A nanobody against an Hsp20/alpha crystallin family protein

The starting design was a nanobody of 120 residues, modelled with its CDR2 loop lying against two strands of an Hsp20/alpha crystallin family protein from Nitrospirota and its CDR3 beside a short acidic helix. The structures were computed, and every effect on binding described here came from calculation rather than experiment. Residues are numbered sequentially along each chain, not by an antibody scheme.

Target sequence: MMKRFPVDPLMQPASQCCSPLIDLYETESHLVFEAELPGVDPEEVVLQVVEHFLIVEGTCPPSRRETSGAAGTFLCMERQGRTFRRILNIPIAVDITKGSATYRNGVVTVRFPKLKGKRITIPIEQK

Starting nanobody: QVQLVESGGGLVQAGGSLRLSCAASGSTISDYAMGWYRQAPGKQREVVATSASNGIPIYADSVKGRFTISRDNDKNTVDLQMNNLKPEDTADYYCRAREGYRGPRRPTYWGQGTQVTVSS

Modelled complex:
Amino acid sequence: MMKRFPVDPLMQPASQCCSPLIDLYETESHLVFEAELPGVDPEEVVLQVVEHFLIVEGTCPPSRRETSGAAGTFLCMERQGRTFRRILNIPIAVDITKGSATYRNGVVTVRFPKLKGKRITIPIEQK
Amino acid sequence: QVQLVESGGGLVQAGGSLRLSCAASGSTISDYAMGWYRQAPGKQREVVATSASNGIPIYADSVKGRFTISRDNDKNTVDLQMNNLKPEDTADYYCRAREGYRGPRRPTYWGQGTQVTVSS
């Protein structure tokens, strides 16, 4: 298999996830990716466009036990600090040079303006 | 180790523009994740804009469409163009550099800050 695009991780078991959940939708003027990245510092997120793919990668924060001054023992630890990488298809024609991104409340939103086709009627001269 | 010096702050009327500049020395910024942060009096420091070496910059939602972060690797600077300024943008603005994305430890460096005051 020579395919470089990974299978959609929305089918992954939830207990394995340091991978961002992604919503993709379009508006009249834009294609929008929303990546759920709770607790992730935006400086830890790299957003790249390669060909027709958006690559979202970065580092999940480590468990808070290591950042507090109090000693403690985990009784259950499902949050694991590790790197994440999602490779997302850009399914429609967009202007990738004008992609923009914002961060609010643990969500990174990436917007691309859609490319609009023009219909041009070519007049036929009878002379 | 990298040293960061911010400049370009000042007093401006609402609706005006300023361009902040962060000059780096000691290392090239191409090896760093760069960002602009701000802290208003009595508030916590918050992210304004971040720029990885190769990628789409990420902005706080509150500055969407008004601020633009840019790198100049030849001049070793990171600028923040701030347009349509509002009184709530009044803060001390800080440049931040964090060593490469990869690795278990990533030292962080801060500039001394430059003050921006937006009058109504």
């Amino acid at each position: 298999m020579m395919k470089r695009f990974p299978v959609d991780p929305l089918m992954q078991p939830a207990s394995q996830c340091c991978s961002p959940l992604i919503d993709l939708y379009e508006t009249e003027s834009h294609l929008v990716f929303e990546a759920e990245l709770p607790g992730v510092d935006p400086e830890e997120v790299v957003l790249q466009v390669v060909e027709h793919f958006l690559i979202v990668e970065g580092t999940c924060p480590p468990s808070r036990r290591e950042t507090s001054g109090a000693a403690g023992t985990f009784l259950c630890m499902e949050r694991q600090g590790r790197t994440f990488r999602r490779i997302l298809n850009i399914p429609i024609a967009v202007d990738i040079t004008k992609g923009s991104a914002t961060y609010r409340n643990g969500v990174v939103t990436v917007r691309f303006p859609k490319l609009k086709g023009k219909r041009i009627t070519i007049p036929i001269e009878q002379k | 180790q990298v040293q960061l010096v911010e400049s370009g702050g000042g007093l401006v009327q609402a609706g005006g523009s300023l361009r902040l500049s962060c000059a780096a020395s000691g290392s090239t910024i191409s090896d760093y994740a760069m960002g602009w942060y701000r802290q208003a009096p009595g508030k916590q420091r918050e992210v304004v804009a971040t720029s990885a070496s190769n990628g789409i910059p990420i902005y706080a939602d509150s500055v969407k469409g008004r601020f633009t972060i840019s790198r100049d690797n030849d001049k070793n600077t990171v600028d923040l163009q701030m347009n349509n300024l509002k009184p709530e943008d009044t803060a001390d603005y800080y440049c931040r550099a964090r060593e490469g994305y990869r690795g278990p430890r990533r030292p962080t460096y801060w500039g001394q800050g430059t003050q921006v005051t937006v009058s109504s």

In CDR2, binder Ile56 formed a backbone hydrogen bond with target Leu47 and rested against Leu47, Ser100 and Phe112. Binder Ile58 lay against target Val45, Leu47, Thr102 and Tyr103. The backbone of binder Tyr59 paired with target Ala101 and Tyr103, and that of framework Asp61 with Tyr103. At the target's helix, Glu43 accepted a hydrogen bond from binder Tyr37, while binder Arg96, Arg98 and Arg106 formed salt bridges in and around the acidic patch. Each trial was compared with the baseline, meaning the best design up to that point.

The first trial changed binder Asn54 to Gly in CDR2 and Tyr101 to Arg in CDR3, and the pair was a predicted gain for binding. Asn54 had made a hydrogen bond involving backbone with target Gln48, which the glycine only brushed. Tyr101 had rested on target Val46, Glu57 and Gly58, whereas the arginine grazed Glu44, Val46 and Glu57. Thinner contacts do not explain an improvement. Glycine may have eased the CDR2 turn, or a positive charge may have suited the nearby glutamates, but neither substitution was tested alone. Both entered the baseline.

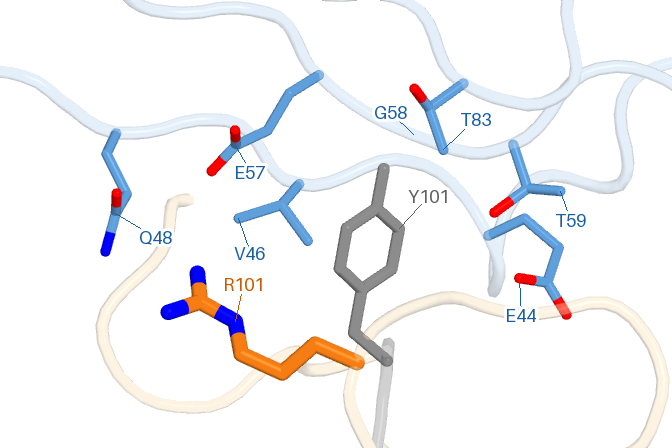
Binder Tyr101 to Arg, with the old side chain in gray, the new one in orange, and target residues including Glu44, Val46 and Glu57 in blue. In every panel, a dashed line is a polar contact in that particular model; a bond that most other predictions lack is treated as absent in the text.

Binder Ser53 to Asn, in CDR2, was evaluated next, and the computed call was neutral. Both small polar side chains made only glancing contact with target Gln48, so there was apparently little to gain or lose. Ser53 stayed.

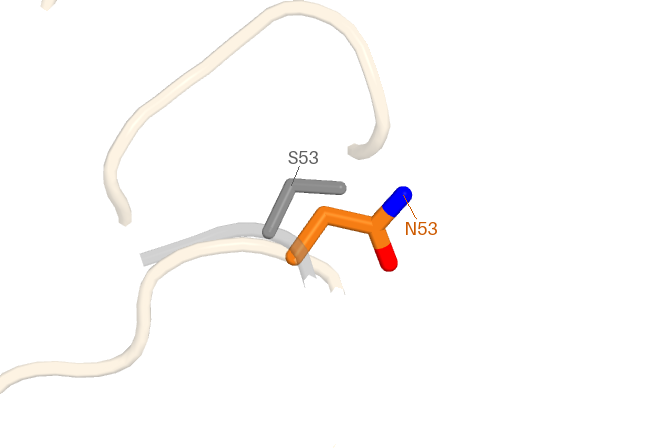
Binder Ser53 to Asn, with no target residue near enough to be drawn.

With binder Gly55 to Arg and Pro57 to Trp, both in CDR2, the modelled association deteriorated sharply. Gly55 had skimmed target Leu47 and Gln48, and the arginine skimmed Leu47 and Ile96. Pro57 had lightly touched target Ala101, with which the tryptophan formed a backbone hydrogen bond. Farther along, binder Asp61 gained a salt bridge to target Arg104 but lost its backbone bond to Tyr103. Two bulky residues may have disturbed the strand pairing, though their shares of the loss could not be separated. Neither was kept.

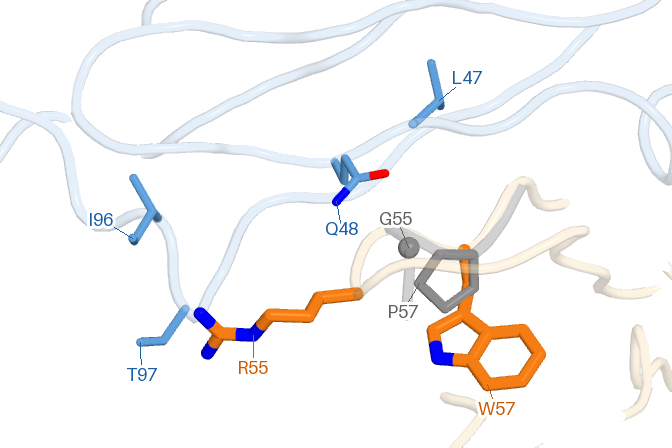
Binder Gly55 to Arg and Pro57 to Trp, beside target Leu47, Gln48, Ile96 and Thr97.

Once binder Gly55 was changed to Ala, the nanobody was predicted to grip about as tightly as the baseline. The alanine added a faint contact with target Val46 to those with Leu47 and Gln48, and binder Arg98 picked up a salt bridge to target Asp41. There seemed to be room for a methyl group but no reward for it, and the glycine remained.

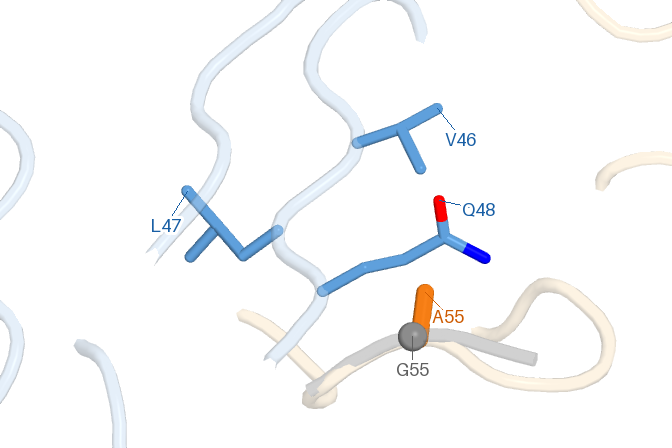
Binder Gly55 to Ala, beside target Val46, Leu47 and Gln48.

Binder Arg101 to Leu made no real difference to predicted binding. The arginine's light contacts with target Glu44, Val46 and Glu57 disappeared, and the leucine found no lasting partner. This suggested that the earlier gain had not depended on a positive charge here, leaving the loss of the tyrosine or the glycine at binder position 54 as possible causes. Arg101 was retained.

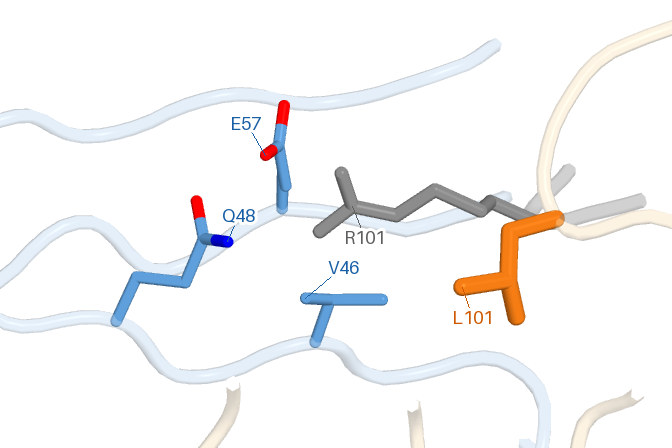
Binder Arg101 to Leu, near target Val46, Gln48 and Glu57.

For binder Pro57 to Gly, the computed verdict was strongly unfavorable. The proline had scarcely met target Ala101, yet without it the nanobody could not be placed reliably on the target. Proline restricts the backbone, whereas glycine frees it, so Pro57 probably held its neighbors Ile56 and Ile58 in a shape that fitted. That reading also agreed with the earlier loss in the variant carrying tryptophan here. The proline stayed.

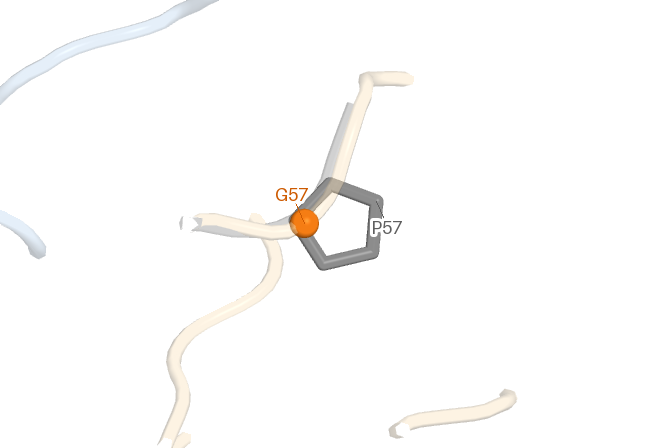
Binder Pro57 to Gly, with no target residue within drawing range.

With binder Pro104 to Ser, in CDR3, the modelled association held. A marginal contact with target Arg82 vanished and nothing replaced it. Unlike Pro57, this proline appeared to support nothing the interface needed. The baseline was unchanged.

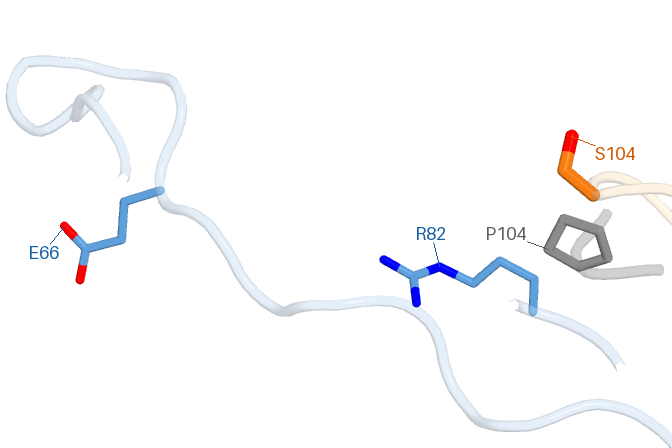
Binder Pro104 to Ser, near target Glu66 and Arg82.

After binder Ala52 to Val and Ile56 to Ser, both in CDR2, the expected grip was far looser. Ala52 had sat against target Val46, and Ile56 had covered Leu47, Ser100 and Phe112 while bonding to the Leu47 backbone. The variant had no dependable docked position. Serine is too small and polar to cover such a hydrophobic patch, and valine may have crowded Val46, so either substitution could have been responsible. Both were dropped.

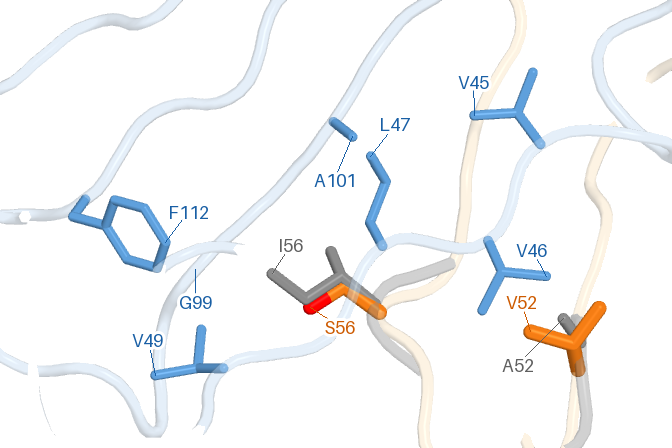
Binder Ile56 to Ser and Ala52 to Val, laid onto the earlier design's pose, among target residues including Val46, Leu47 and Phe112.

Binder Gly103 to Ser with Arg106 to Lys, both in CDR3, amounted to a non-event for predicted binding. Neither glycine nor serine engaged the target consistently. The salt bridge from Arg106 to target Glu44 was lost, since the lysine made no stable contact. That bridge may have been dispensable because binder Arg98 also paired with Glu44. The substitutions were not adopted.

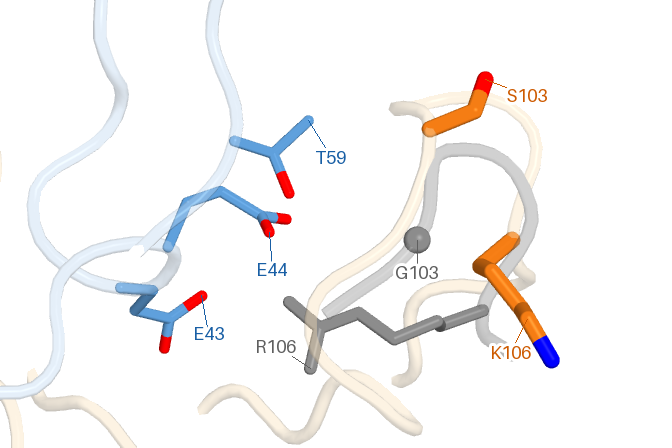
Binder Arg106 to Lys and Gly103 to Ser, near target Glu43, Glu44 and Thr59.

Binder Gly54 to Leu and Tyr59 to Trp were assessed together in CDR2, and the prediction was heavily unfavorable. Leucine, like glycine, only grazed target Gln48. The tryptophan kept the backbone bonds to target Ala101 and Tyr103, and binder Ile56 even gained packing against Ala101. The contacts therefore did not account for the loss. Strain from leucine in the turn, or from the larger ring, was plausible but unproven. Neither went forward.

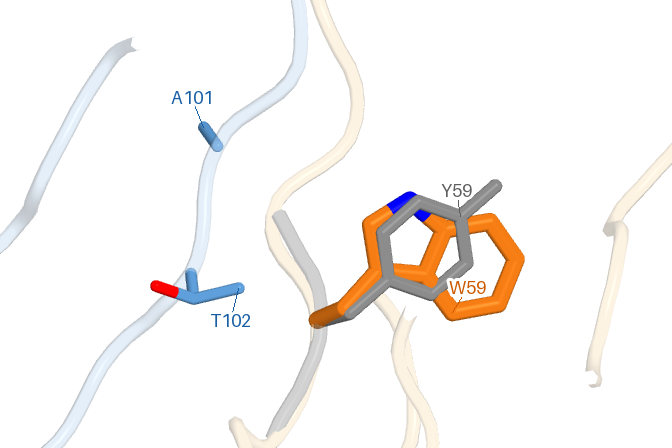
Binder Tyr59 to Trp, beside target Ala101 and Thr102.

With binder Tyr59 to Phe alone, the computed association seemed to hold. The backbone bonds to target Ala101 and Tyr103 persisted, and salt bridges appeared from binder Asp61 to target Arg104 and from binder Arg98 to target Asp41, without net benefit. The hydroxyl seemed unnecessary, as would suit a residue that met the target through its main chain. Tyr59 remained.

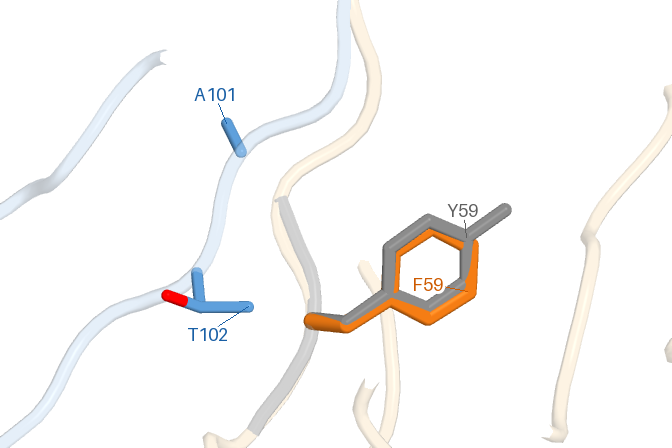
Binder Tyr59 to Phe, beside target Ala101 and Thr102.

Once binder Arg98 in CDR3 became Glu, the nanobody was predicted to hold the target far more loosely. A salt bridge to target Glu44 gave way to a close approach of two negative charges, the likeliest cause of the loss. The strand pairing shifted too: binder Pro57 gained a backbone bond with target Ala101, while binder Asp61 lost its backbone bond to target Tyr103 and gained a salt bridge to Arg104. The arginine was kept.

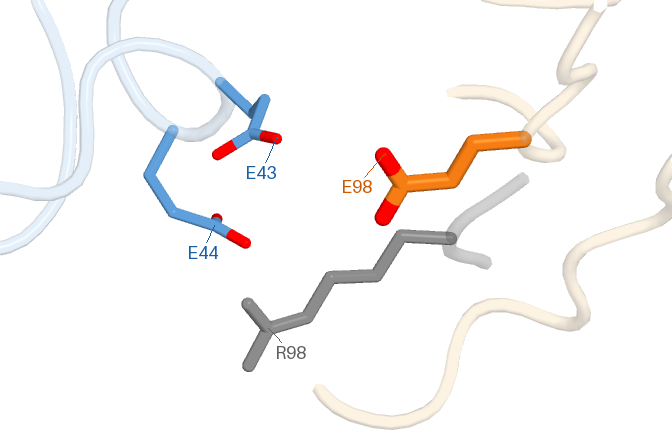
Binder Arg98 to Glu, facing target Glu43 and Glu44.

Binder Ala33 to Thr, in CDR1, was a gain for predicted binding. The alanine had hardly reached target Glu43, whereas the threonine packed against it. The slightly larger side chain probably filled space beside a glutamate already held by binder Tyr37 and Arg96. Thr33 joined Gly54 and Arg101 in the baseline.

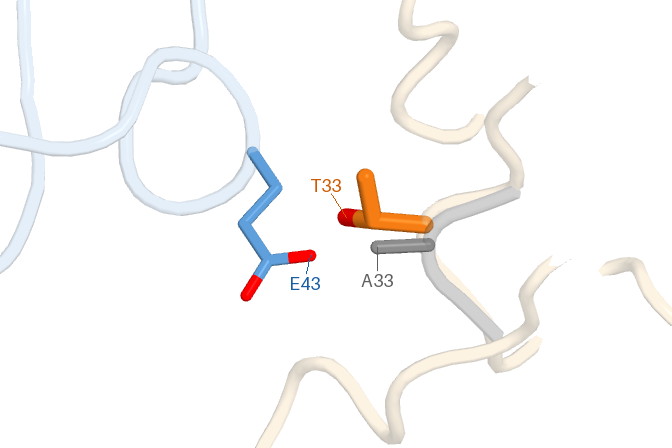
Binder Ala33 to Thr, beside target Glu43.

Binder Ile58 to Tyr, in CDR2, was evaluated against this baseline, and the computed call was severely unfavorable. The isoleucine had nestled among target Val45, Leu47, Thr102 and Tyr103, and with tyrosine no trustworthy binding arrangement emerged. A long, rigid ring with a polar tip was presumably a poor fit for a site between two strands that suited a compact aliphatic group. Ile58 stayed.

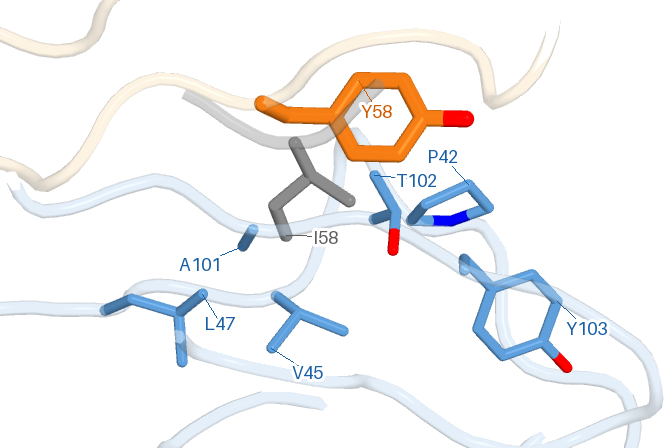
Binder Ile58 to Tyr, among target residues including Val45, Leu47, Thr102 and Tyr103.

When binder Gly55 to Ala was tried again, now alongside Thr33, the modelled association was about the same as the baseline's. The alanine once more brushed target Val46, Leu47 and Gln48. Binder Ala52 lost its packing on target Val46, and binder Ile58 its packing on Tyr103, at no evident cost. The glycine was left in place.

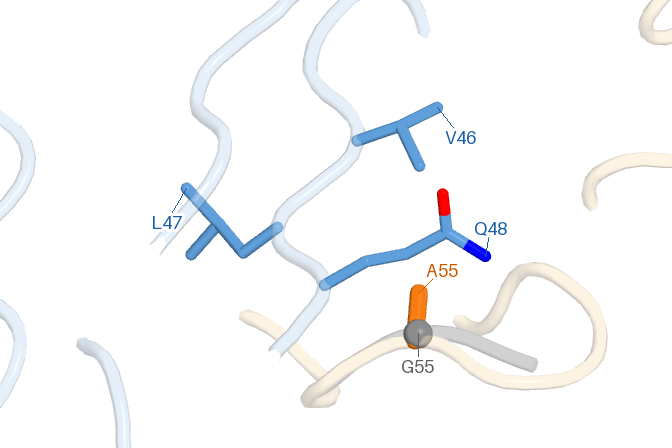
Binder Gly55 to Ala in the Thr33 background, beside target Val46, Leu47 and Gln48.

With binder Pro57 to Trp and Tyr59 to Leu in place, the predicted grip was much looser. Pro57 had lain lightly by target Ala101, and Tyr59 had supplied backbone bonds to Ala101 and Tyr103, but the variant settled into no convincing position. Every variant lacking this proline had fared badly, which pointed to its loss as a cause, although the leucine could not be cleared. Both substitutions were discarded.

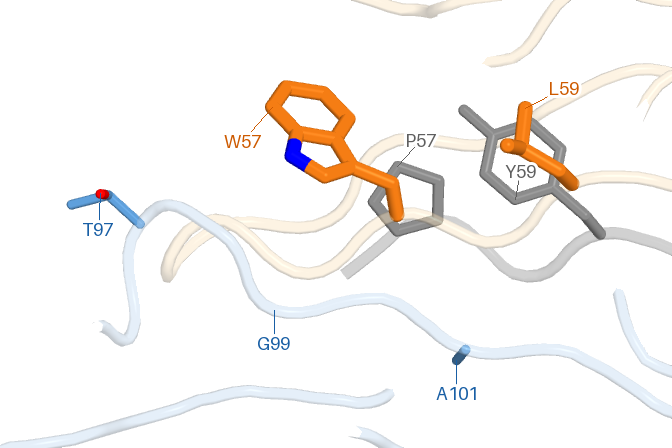
Binder Pro57 to Trp and Tyr59 to Leu, near target Thr97, Gly99 and Ala101.

Binder Thr50 to Asn, in CDR2, was a plain loss for predicted binding. The threonine had packed against target Pro42 and Glu43. Asparagine kept the Glu43 contact but exchanged packing on Pro42 for a hydrogen bond to its backbone. Meanwhile, binder Thr33 lost its packing on target Glu43, and binder Ile58 its packing on Tyr103. The new bond apparently could not repay the poorer fit, and Thr50 was retained.

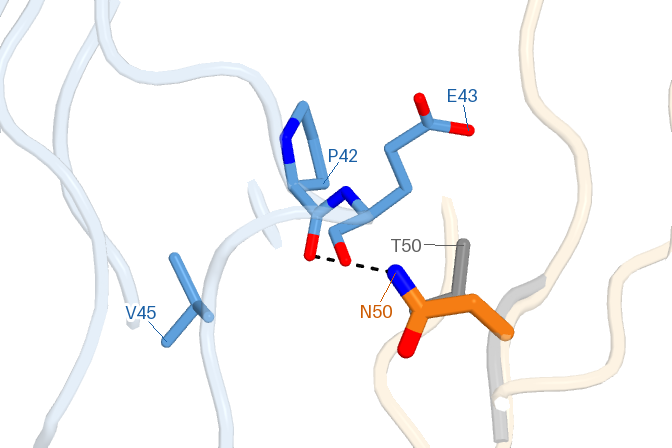
Binder Thr50 to Asn, beside target Pro42, Glu43 and Val45.

Binder Pro107 to Asn, in CDR3, was judged neutral for computed binding. Neither residue made sustained contact with the target, and new packing of binder Arg101 on target Gly58 brought no clear benefit. The proline stayed.

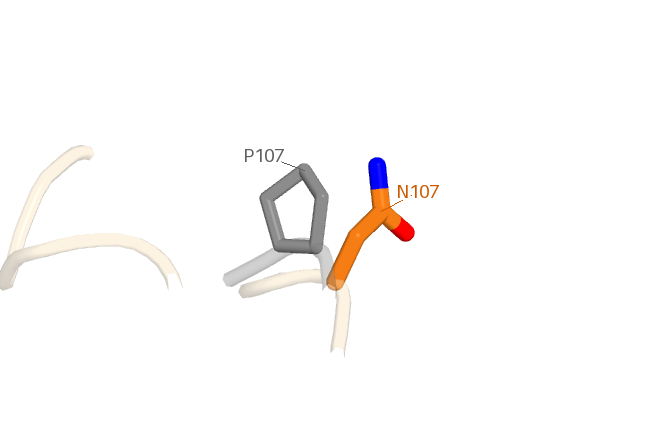
Binder Pro107 to Asn, with no target residue close enough to show.

The best design carried Ala33 to Thr, Asn54 to Gly and Tyr101 to Arg. It was predicted to bind far better than the starting nanobody, with a confidently modelled interface.

Final nanobody: QVQLVESGGGLVQAGGSLRLSCAASGSTISDYTMGWYRQAPGKQREVVATSASGGIPIYADSVKGRFTISRDNDKNTVDLQMNNLKPEDTADYYCRAREGRRGPRRPTYWGQGTQVTVSS

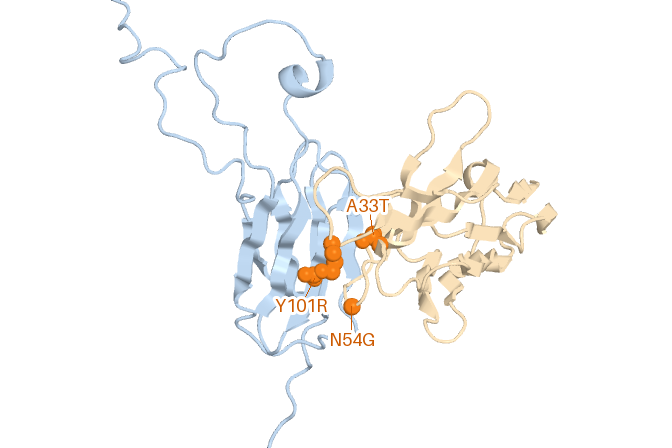
The whole final complex, with the target in pale blue, the binder in pale orange, and the side chains that differ from the start as orange spheres.

For this target, the predictions favored a binder that paired its backbone with the strands at target Leu47, Ala101 and Tyr103 and covered the hydrophobic surface around Val45, Leu47 and Phe112. That meant branched aliphatic side chains at binder positions 56 and 58, a proline between them, and tyrosine or phenylalanine at 59. The best design also kept small residues at binder positions 52, 54 and 55, though their individual importance was not established. At the target's Pro42 to Glu44 helix, the predictions favored close-fitting threonines at binder positions 33 and 50 and a positive side chain at 98, alongside the untested Tyr37 and Arg96. Binder positions 53, 101, 103, 104, 106 and 107 tolerated the neutral exchanges described. The models argued against losing Pro57, forcing a large ring into position 58, placing negative charge beside target Glu44, or trading snug packing for a hydrogen bond.